Student: An exposed phenylalanine sits at the end of a strand in our target, the outer membrane protein assembly factor BamE. How does the 69-residue minibinder meet the surface around it?

Target: MAALKPGIGGDEIRSRFGPPASEWHNEDGTVTWEYPQGPEGLQCHMLTLNAVRVLTRVEQVLAEPYFARIEKGWTHDRVRRLLGRPRTAVFFPLKREEVWDWRIESSHPGTQVLFNVHFDEAGAVTGTSRSEQSPGG

Starting binder: QYYSSRFAFLYPKVYDELSEQVARLRASGLSREERERRLREFFRELMASIPREYERRFRRLLERFLERV

Computed backbone of the complex, before any changes:
């Protein structure tokens, strides 16, 4: 996925990788396709195609430049559009809090890191955090 | 904000949910048997979105709260 070069056609992308998990129609007439590596994968690629369905941009969005864009008050949809589908969502009914997570790359071999986005009951971002997970636990 | 593990991230949140539910149940006027049943139902709902690998560890926490509900 990350090796895709701009200029490839949308039909070839779909033939090789199947349908995208999501499709967004941008205001400038481009289309963005979500290609997650899977629920347990470390990468999610956003592929932007121009009006004639030619690939112009490939972004791996599970990365620091994207995490840093998230601000308090963002909606579920805005976070979803930025990072793609979360791995899990956990709701804490008495605290009135929902937490989404994604697996992200770790600088340490054998560890896994989760990036967490916290939402209040109204669905607005209240903050972010990270969880580190090593083998065994 | 950083946590040492996903379990460490979830643990205080699960603890606080159970603790608050116990306090609500103790103030309810319900019998001990009813409070235990409702706490187990609440736990089941809470665990529905929690990774299954942690359920055994959280069940041990539930048993501690059942002694006090």
């Amino acid at each position: 996925m990350a090796a895709l070069k701009p200029g490839i056609g949308g039909d070839e992308i779909r033939s090789r990788f199947g349908p995208p998990a999501s499709e967004w129609h941008n205001e400038d007439g481009t289309v963005t396709w979500e290609y997650p590596q899977g629920p347990e994968g470390l990468q999610c690629h956003m592929l932007t195609l121009n009006a004639v369905r030619v690939l112009t941009r490939v972004e791996q969005v599970l990365a620091e430049p994207y995490f840093a864009r998230i601000e308090k008050g963002w909606t579920h949809d805005r976070v979803r559009r930025l990072l793609g589908r979360p791995r899990t969502a956990v709701f804490f009914p008495l605290k009135r809090e929902e937490v989404w997570d994604w697996r992200i790359e770790s600088s340490h071999p054998g560890t896994q890191v989760l990036f967490n986005v916290h939402f209040d009951e109204a669905g607005a971002v209240t903050g972010t955090s990270r969880s580190e997970q090593s083998p065994g636990g | 904000q950083y946590y040492s593990s996903r379990f460490a991230f979830l643990y205080p949140k699960v603890y606080d949910e159970l603790s608050e539910q116990v306090a609500r149940l103790r103030a309810s006027g319900l019998s001990r048997e009813e409070r235990e049943r409702r706490l187990r139902e609440f736990f089941r709902e809470l665990m529905a979105s929690i990774p299954r690998e942690y359920e055994r560890r959280f069940r041990r926490l539930l048993e501690r709260f059942l002694e006090r509900v």

Tutor: Every structure and change in binding here is computed rather than measured. That residue is the target's Phe92, followed by a loop of Pro93, Leu94 and Lys95. The binder's first helix crosses the target's strands to reach this loop, while its second lies against target Val90 and Phe92 through Leu94.

Student: Does S4T/L46T/I50L confer improved recognition of the target?

Tutor: No, predicted recognition is about the same, so the starting design stays. In the binder's second helix, Thr46 loses the packing leucine has on target Phe92, while Leu50, in the following loop, settles against target Val90. Binder position 4 stays peripheral. The loss and gain may offset each other.

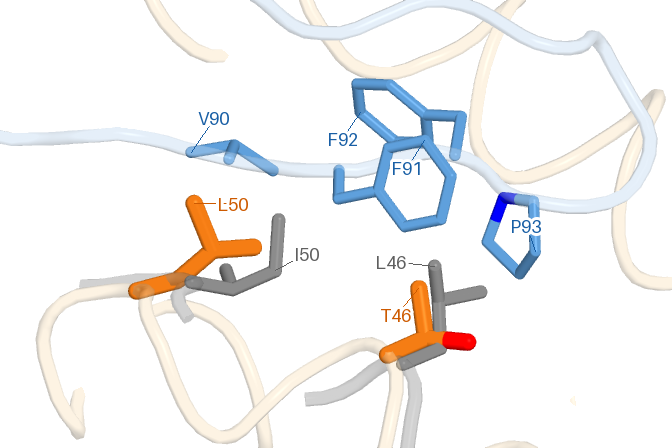
L46T and I50L near target Val90 and Phe92, with old side chains gray, new ones orange and target residues blue. Only one of the repeated predictions is pictured each time, with dashes for its possible hydrogen bonds; the discussion ignores those that don't recur across predictions.

Student: Is I50L alone likely to strengthen binding?

Tutor: No, it is predicted to be neutral and is not kept. Leucine rests on target Val90, which isoleucine only grazes, but this closer hydrophobic contact brings no evident benefit.

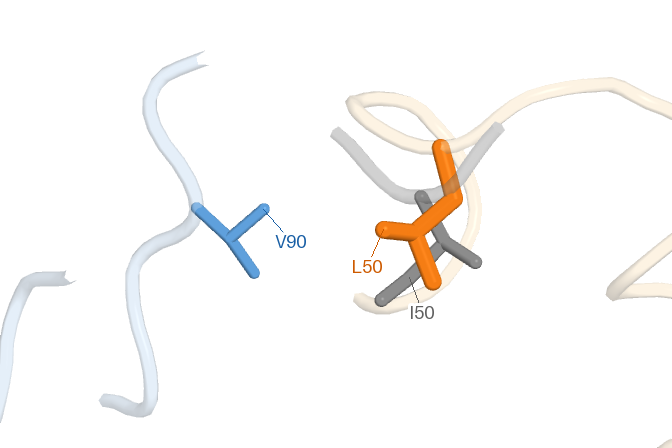
I50L beside target Val90.

Student: I only have budget for mutants that improve binding. Does I50R qualify?

Tutor: It doesn't; predicted binding falls sharply. The mutant has no reliable placement on the target. A long, charged side chain plausibly suits the hydrophobic surface at target Val90 poorly.

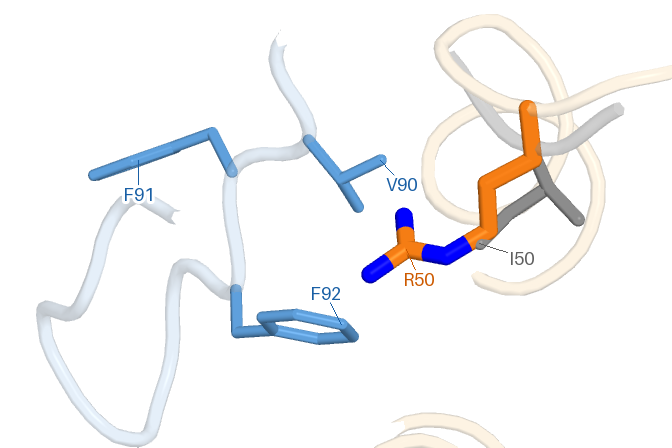
I50R overlaid on the earlier design's pose, near target Val90, Phe91 and Phe92.

Student: Is R6F an improvement over the best design so far?

Tutor: Yes, a predicted improvement, and it is carried forward. In the first helix, binder Arg6 forms a salt bridge with target Asp101 and a hydrogen bond to target Thr88, but lies near the target's positive Arg87. Phenylalanine packs against target Asp101 and Leu114, and binder Leu10 and Pro51 gain contacts too. Relief from charge repulsion and added packing probably outweigh the lost polar bonds.

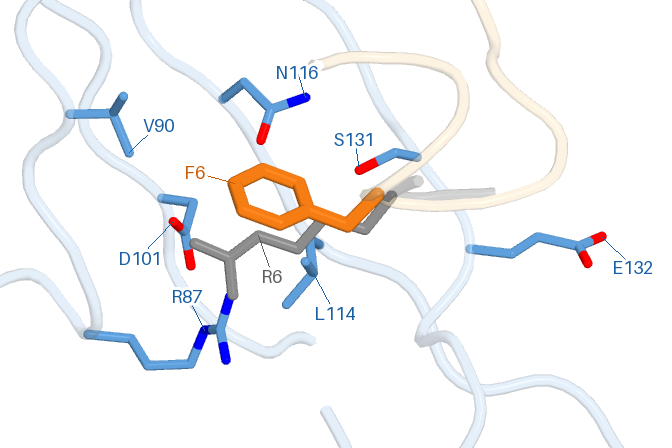
R6F among target Arg87, Asp101 and Leu114.

Student: My colleague thinks E17N binds more poorly than the best design so far. Is that true?

Tutor: Yes, it is predicted to bind far more poorly. Binder Glu17, in the first helix, lies against target Phe92, Pro93 and Leu94 and hydrogen-bonds to the backbone of Leu94 and Lys95. Asparagine retains only the bond to Leu94, apparently being too short to engage the whole loop.

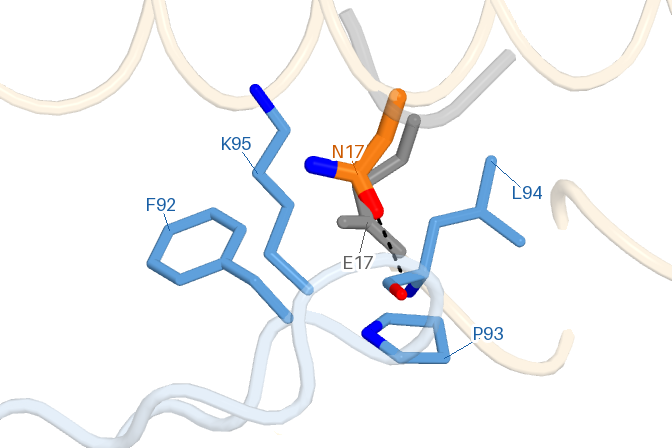
E17N beside target Phe92, Pro93, Leu94 and Lys95.

Student: Does K13W/E17Y improve recognition?

Tutor: No, modelled recognition worsens greatly, with no dependable bound arrangement. The mutant removes both Glu17 and binder Lys13, which rests on target Phe92 and forms a salt bridge with target Glu97. Bulky aromatics probably cannot reproduce those polar interactions, though neither replacement can be blamed alone.

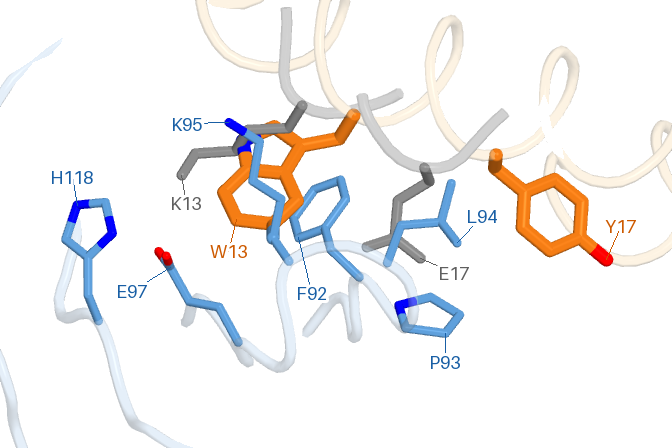
K13W/E17Y near target Phe92, Leu94, Lys95 and Glu97.

Student: Is S4A/F6Y likely to strengthen binding?

Tutor: Yes, stronger binding is predicted, and both replacements are kept. Binder Tyr6 preserves the ring's contact with target Leu114 and adds a hydrogen bond to target Asp101. Position 4 only brushes target Glu132 either way. The new hydroxyl is a plausible cause, but its effect is not isolated.

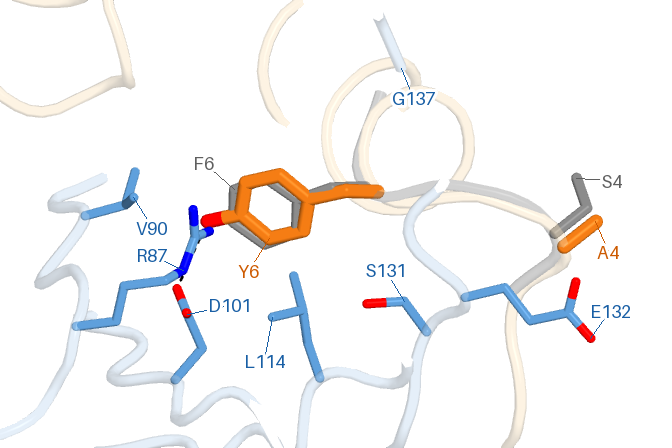
S4A/F6Y near target Asp101, Leu114 and Glu132.

Student: On this background, does I50L earn a place in my budget?

Tutor: It doesn't; computed binding goes down, so isoleucine stays. Binder Ile50 now already contacts target Val90, leaving leucine little to add. Its neighbor Ser49 also loses its packing on Val90 and its hydrogen bond to the target's Phe91 backbone, which may explain why a previously neutral replacement now costs something.

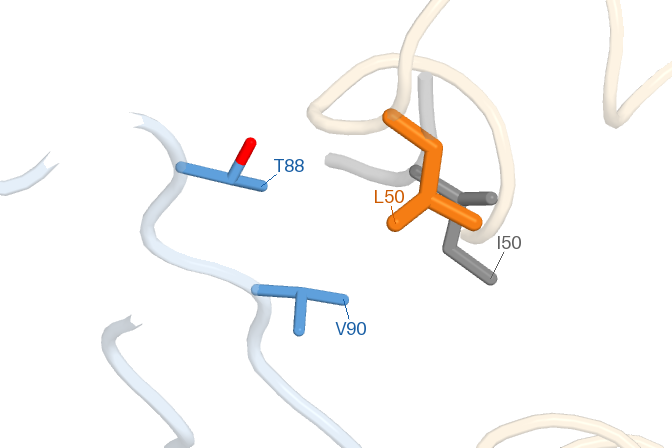
I50L beside target Thr88 and Val90.

Student: Is Y2R/K13G/V14F an improvement over the best design so far?

Tutor: No, it is a large predicted step backward, without a trustworthy pose. Before the change, binder Tyr2 contacts target Arg130 and Glu132, and binder Val14 just reaches target Phe92. Glycine at 13 removes the side chain that meets target Phe92 and Glu97, and may loosen the helix. Any of these replacements could contribute.

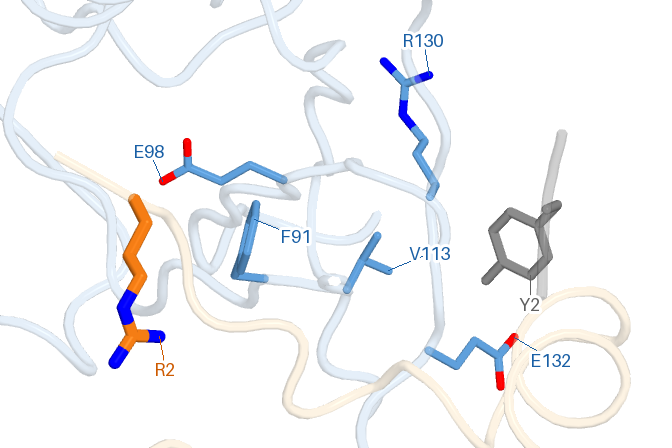
Y2R overlaid on the earlier design's pose, near target Val113, Arg130 and Glu132.

Student: My colleague expects K13R/L18F/E36R to bind more poorly. What is your opinion?

Tutor: It is predicted to bind more strongly, and becomes the best design so far. Binder Arg13 keeps lysine's contacts with target Phe92 and Glu97 and adds packing on target Lys95, despite their like charges. Binder positions 18 and 36, in the first and second helices, have no lasting target contact before or after. Elsewhere, binder Phe9 gains target Phe92, while Tyr6 loses its bond to target Asp101. Better packing around Phe92 may help, but the credit belongs to the set.

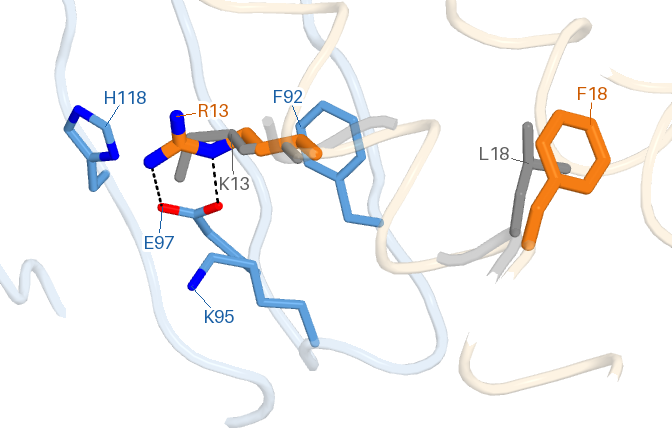
K13R and L18F with target Phe92, Lys95 and Glu97.

Student: Does S5V confer better recognition?

Tutor: Yes, predicted recognition improves, and valine is kept. Early in the first helix, Ser5 hardly reaches the target. Val5 nestles against target Leu114, Ser131, Glu132 and Gln133, with a backbone hydrogen bond to Gln133. The binder's N-terminus also shifts from target Arg130 toward Gln112 and Arg103. A compact hydrophobic group seems to fill space that serine leaves open.

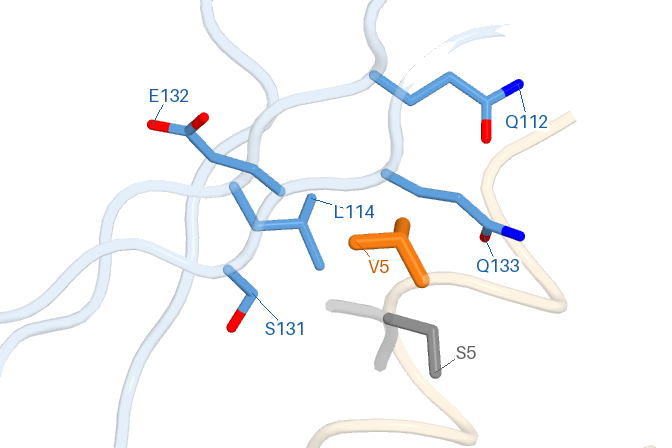
S5V among target Leu114, Ser131, Glu132 and Gln133.

Student: Is V5F/E45P/S49T likely to strengthen binding?

Tutor: No, it is expected to weaken binding greatly, and no convincing complex emerges. Phenylalanine may overfill valine's space. Proline replaces binder Glu45, which touches target Pro93, and could distort the second helix. Threonine adds a branch where binder Ser49 meets the target's Phe91 backbone. These possible causes cannot be separated.

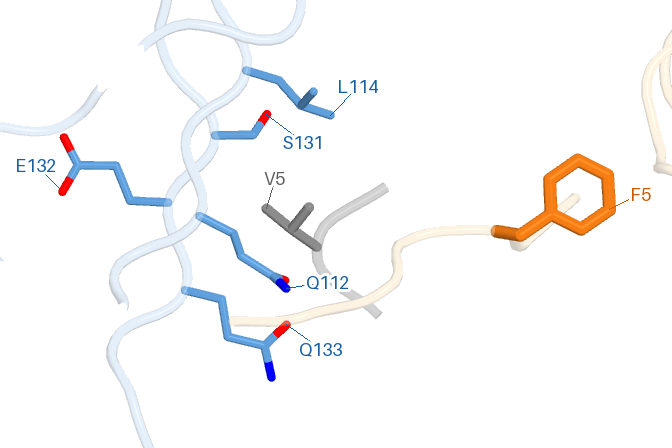
V5F overlaid on the earlier design's pose, near target Leu114, Ser131 and Gln133.

Student: Does S49F/I50W qualify for my budget?

Tutor: It doesn't; modelled binding drops steeply, and the binder's placement is uncertain. Binder Ser49 and Ile50 both sit against target Val90, so large rings probably prevent that close approach to the strand.

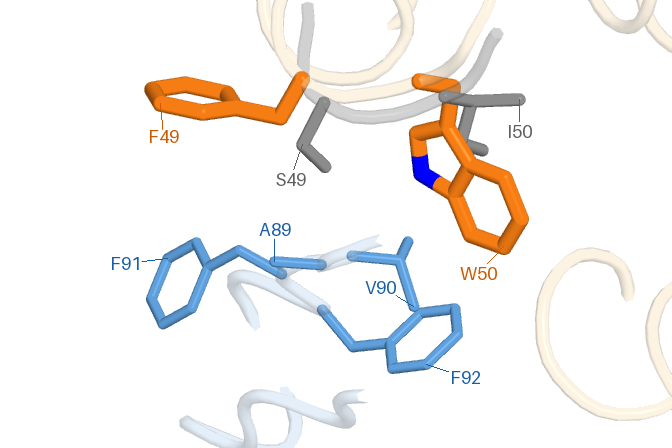
S49F/I50W overlaid on the earlier design's pose, beside target Val90 and Phe91.

Student: Is S49M an improvement over the best design so far?

Tutor: No, it is predicted to be far worse, again with no reliable pose. Here position 49 changes alone. Methionine is longer and lacks serine's hydroxyl, suggesting that this spot needs a small side chain able to hydrogen-bond to the target's Phe91 backbone.

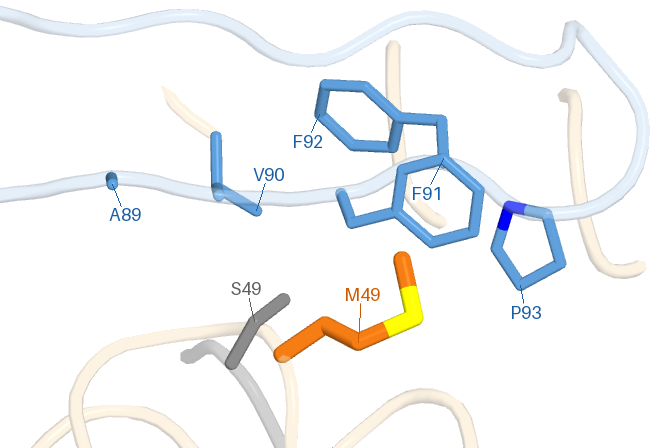
S49M overlaid on the earlier design's pose, beside target Val90, Phe91 and Phe92.

Student: Is it true, as my colleague thinks, that F42L binds more poorly?

Tutor: No, predicted binding is comparable, and Phe42 stays. From the second helix, either side chain covers target Pro93 and Leu94. Binder Gln21 and Leu46 gain contacts with that loop while Glu45 loses its own. Hydrophobic coverage seems to matter more here than the ring.

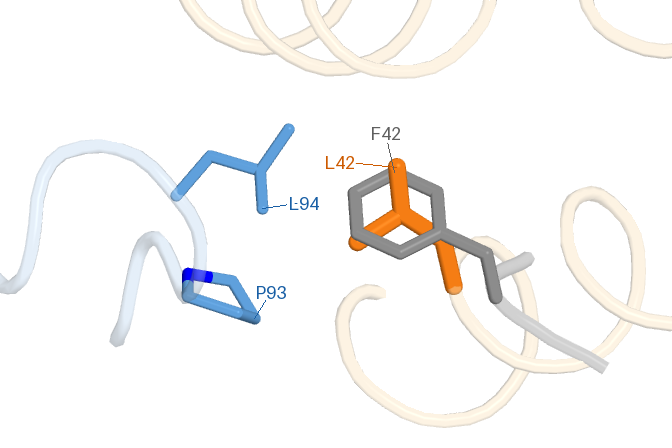
F42L beside target Pro93 and Leu94.

Student: Does A4S/D16E improve recognition of the target?

Tutor: No, computed recognition is much worse, and neither replacement is kept. In the first helix, Glu16 forms a salt bridge with target Lys95, which aspartate only skims, and position 4 remains marginal. However, binder Gln1 loses its hydrogen bond to target Gln112, and Tyr2 comes away from target Arg103 and Gln112. That may contribute, though the contacts do not fully explain so large a drop.

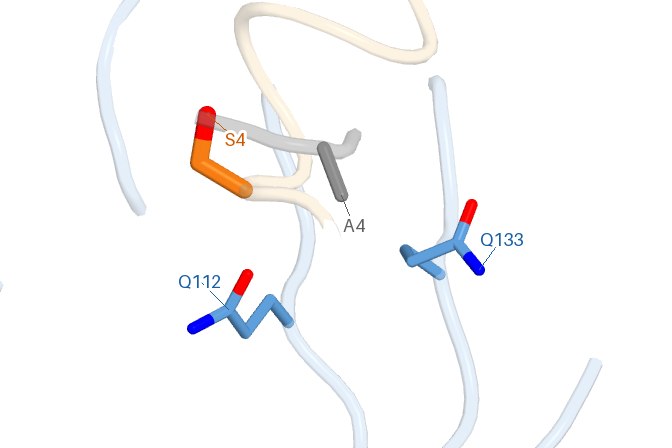
A4S near target Gln112 and Gln133.

Student: Which design comes out best overall?

Tutor: The one carrying S4A/S5V/R6Y/K13R/L18F/E36R. It is predicted to bind far better than the start, and its interface is modelled with confidence.

Final binder: QYYAVYFAFLYPRVYDEFSEQVARLRASGLSREERRRRLREFFRELMASIPREYERRFRRLLERFLERV

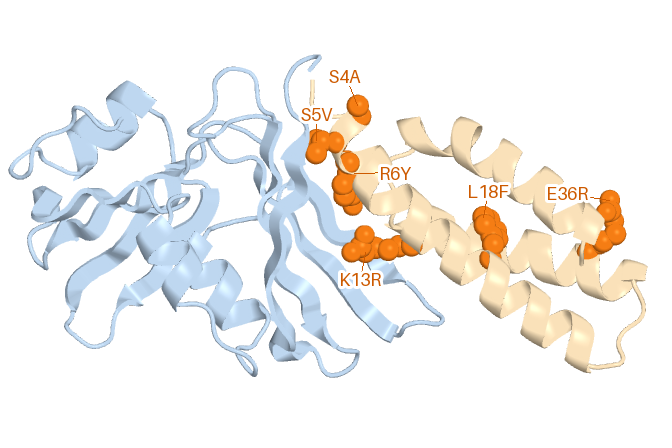
The whole final complex, with the target pale blue, the binder pale orange and side chains that differ from the start as orange spheres.

Student: What does this target want from a binder?

Tutor: Along the binder's first helix, the predictions favor a compact hydrophobic residue at 5 and an aromatic rather than arginine at 6, both against target Leu114. Binder Phe9 and a long, positive side chain at 13 meet target Phe92, while glutamate at 17 reaches the backbone of target Leu94 and Lys95.

Further along the binder, they favor phenylalanine or leucine at 42 over target Pro93 and Leu94, serine at 49 against the target's Phe91 backbone, and isoleucine at 50 on target Val90. They argue against shortening 17 to asparagine, adding bulk at 49 or placing arginine at 50, and against assuming that a new salt bridge means a better design.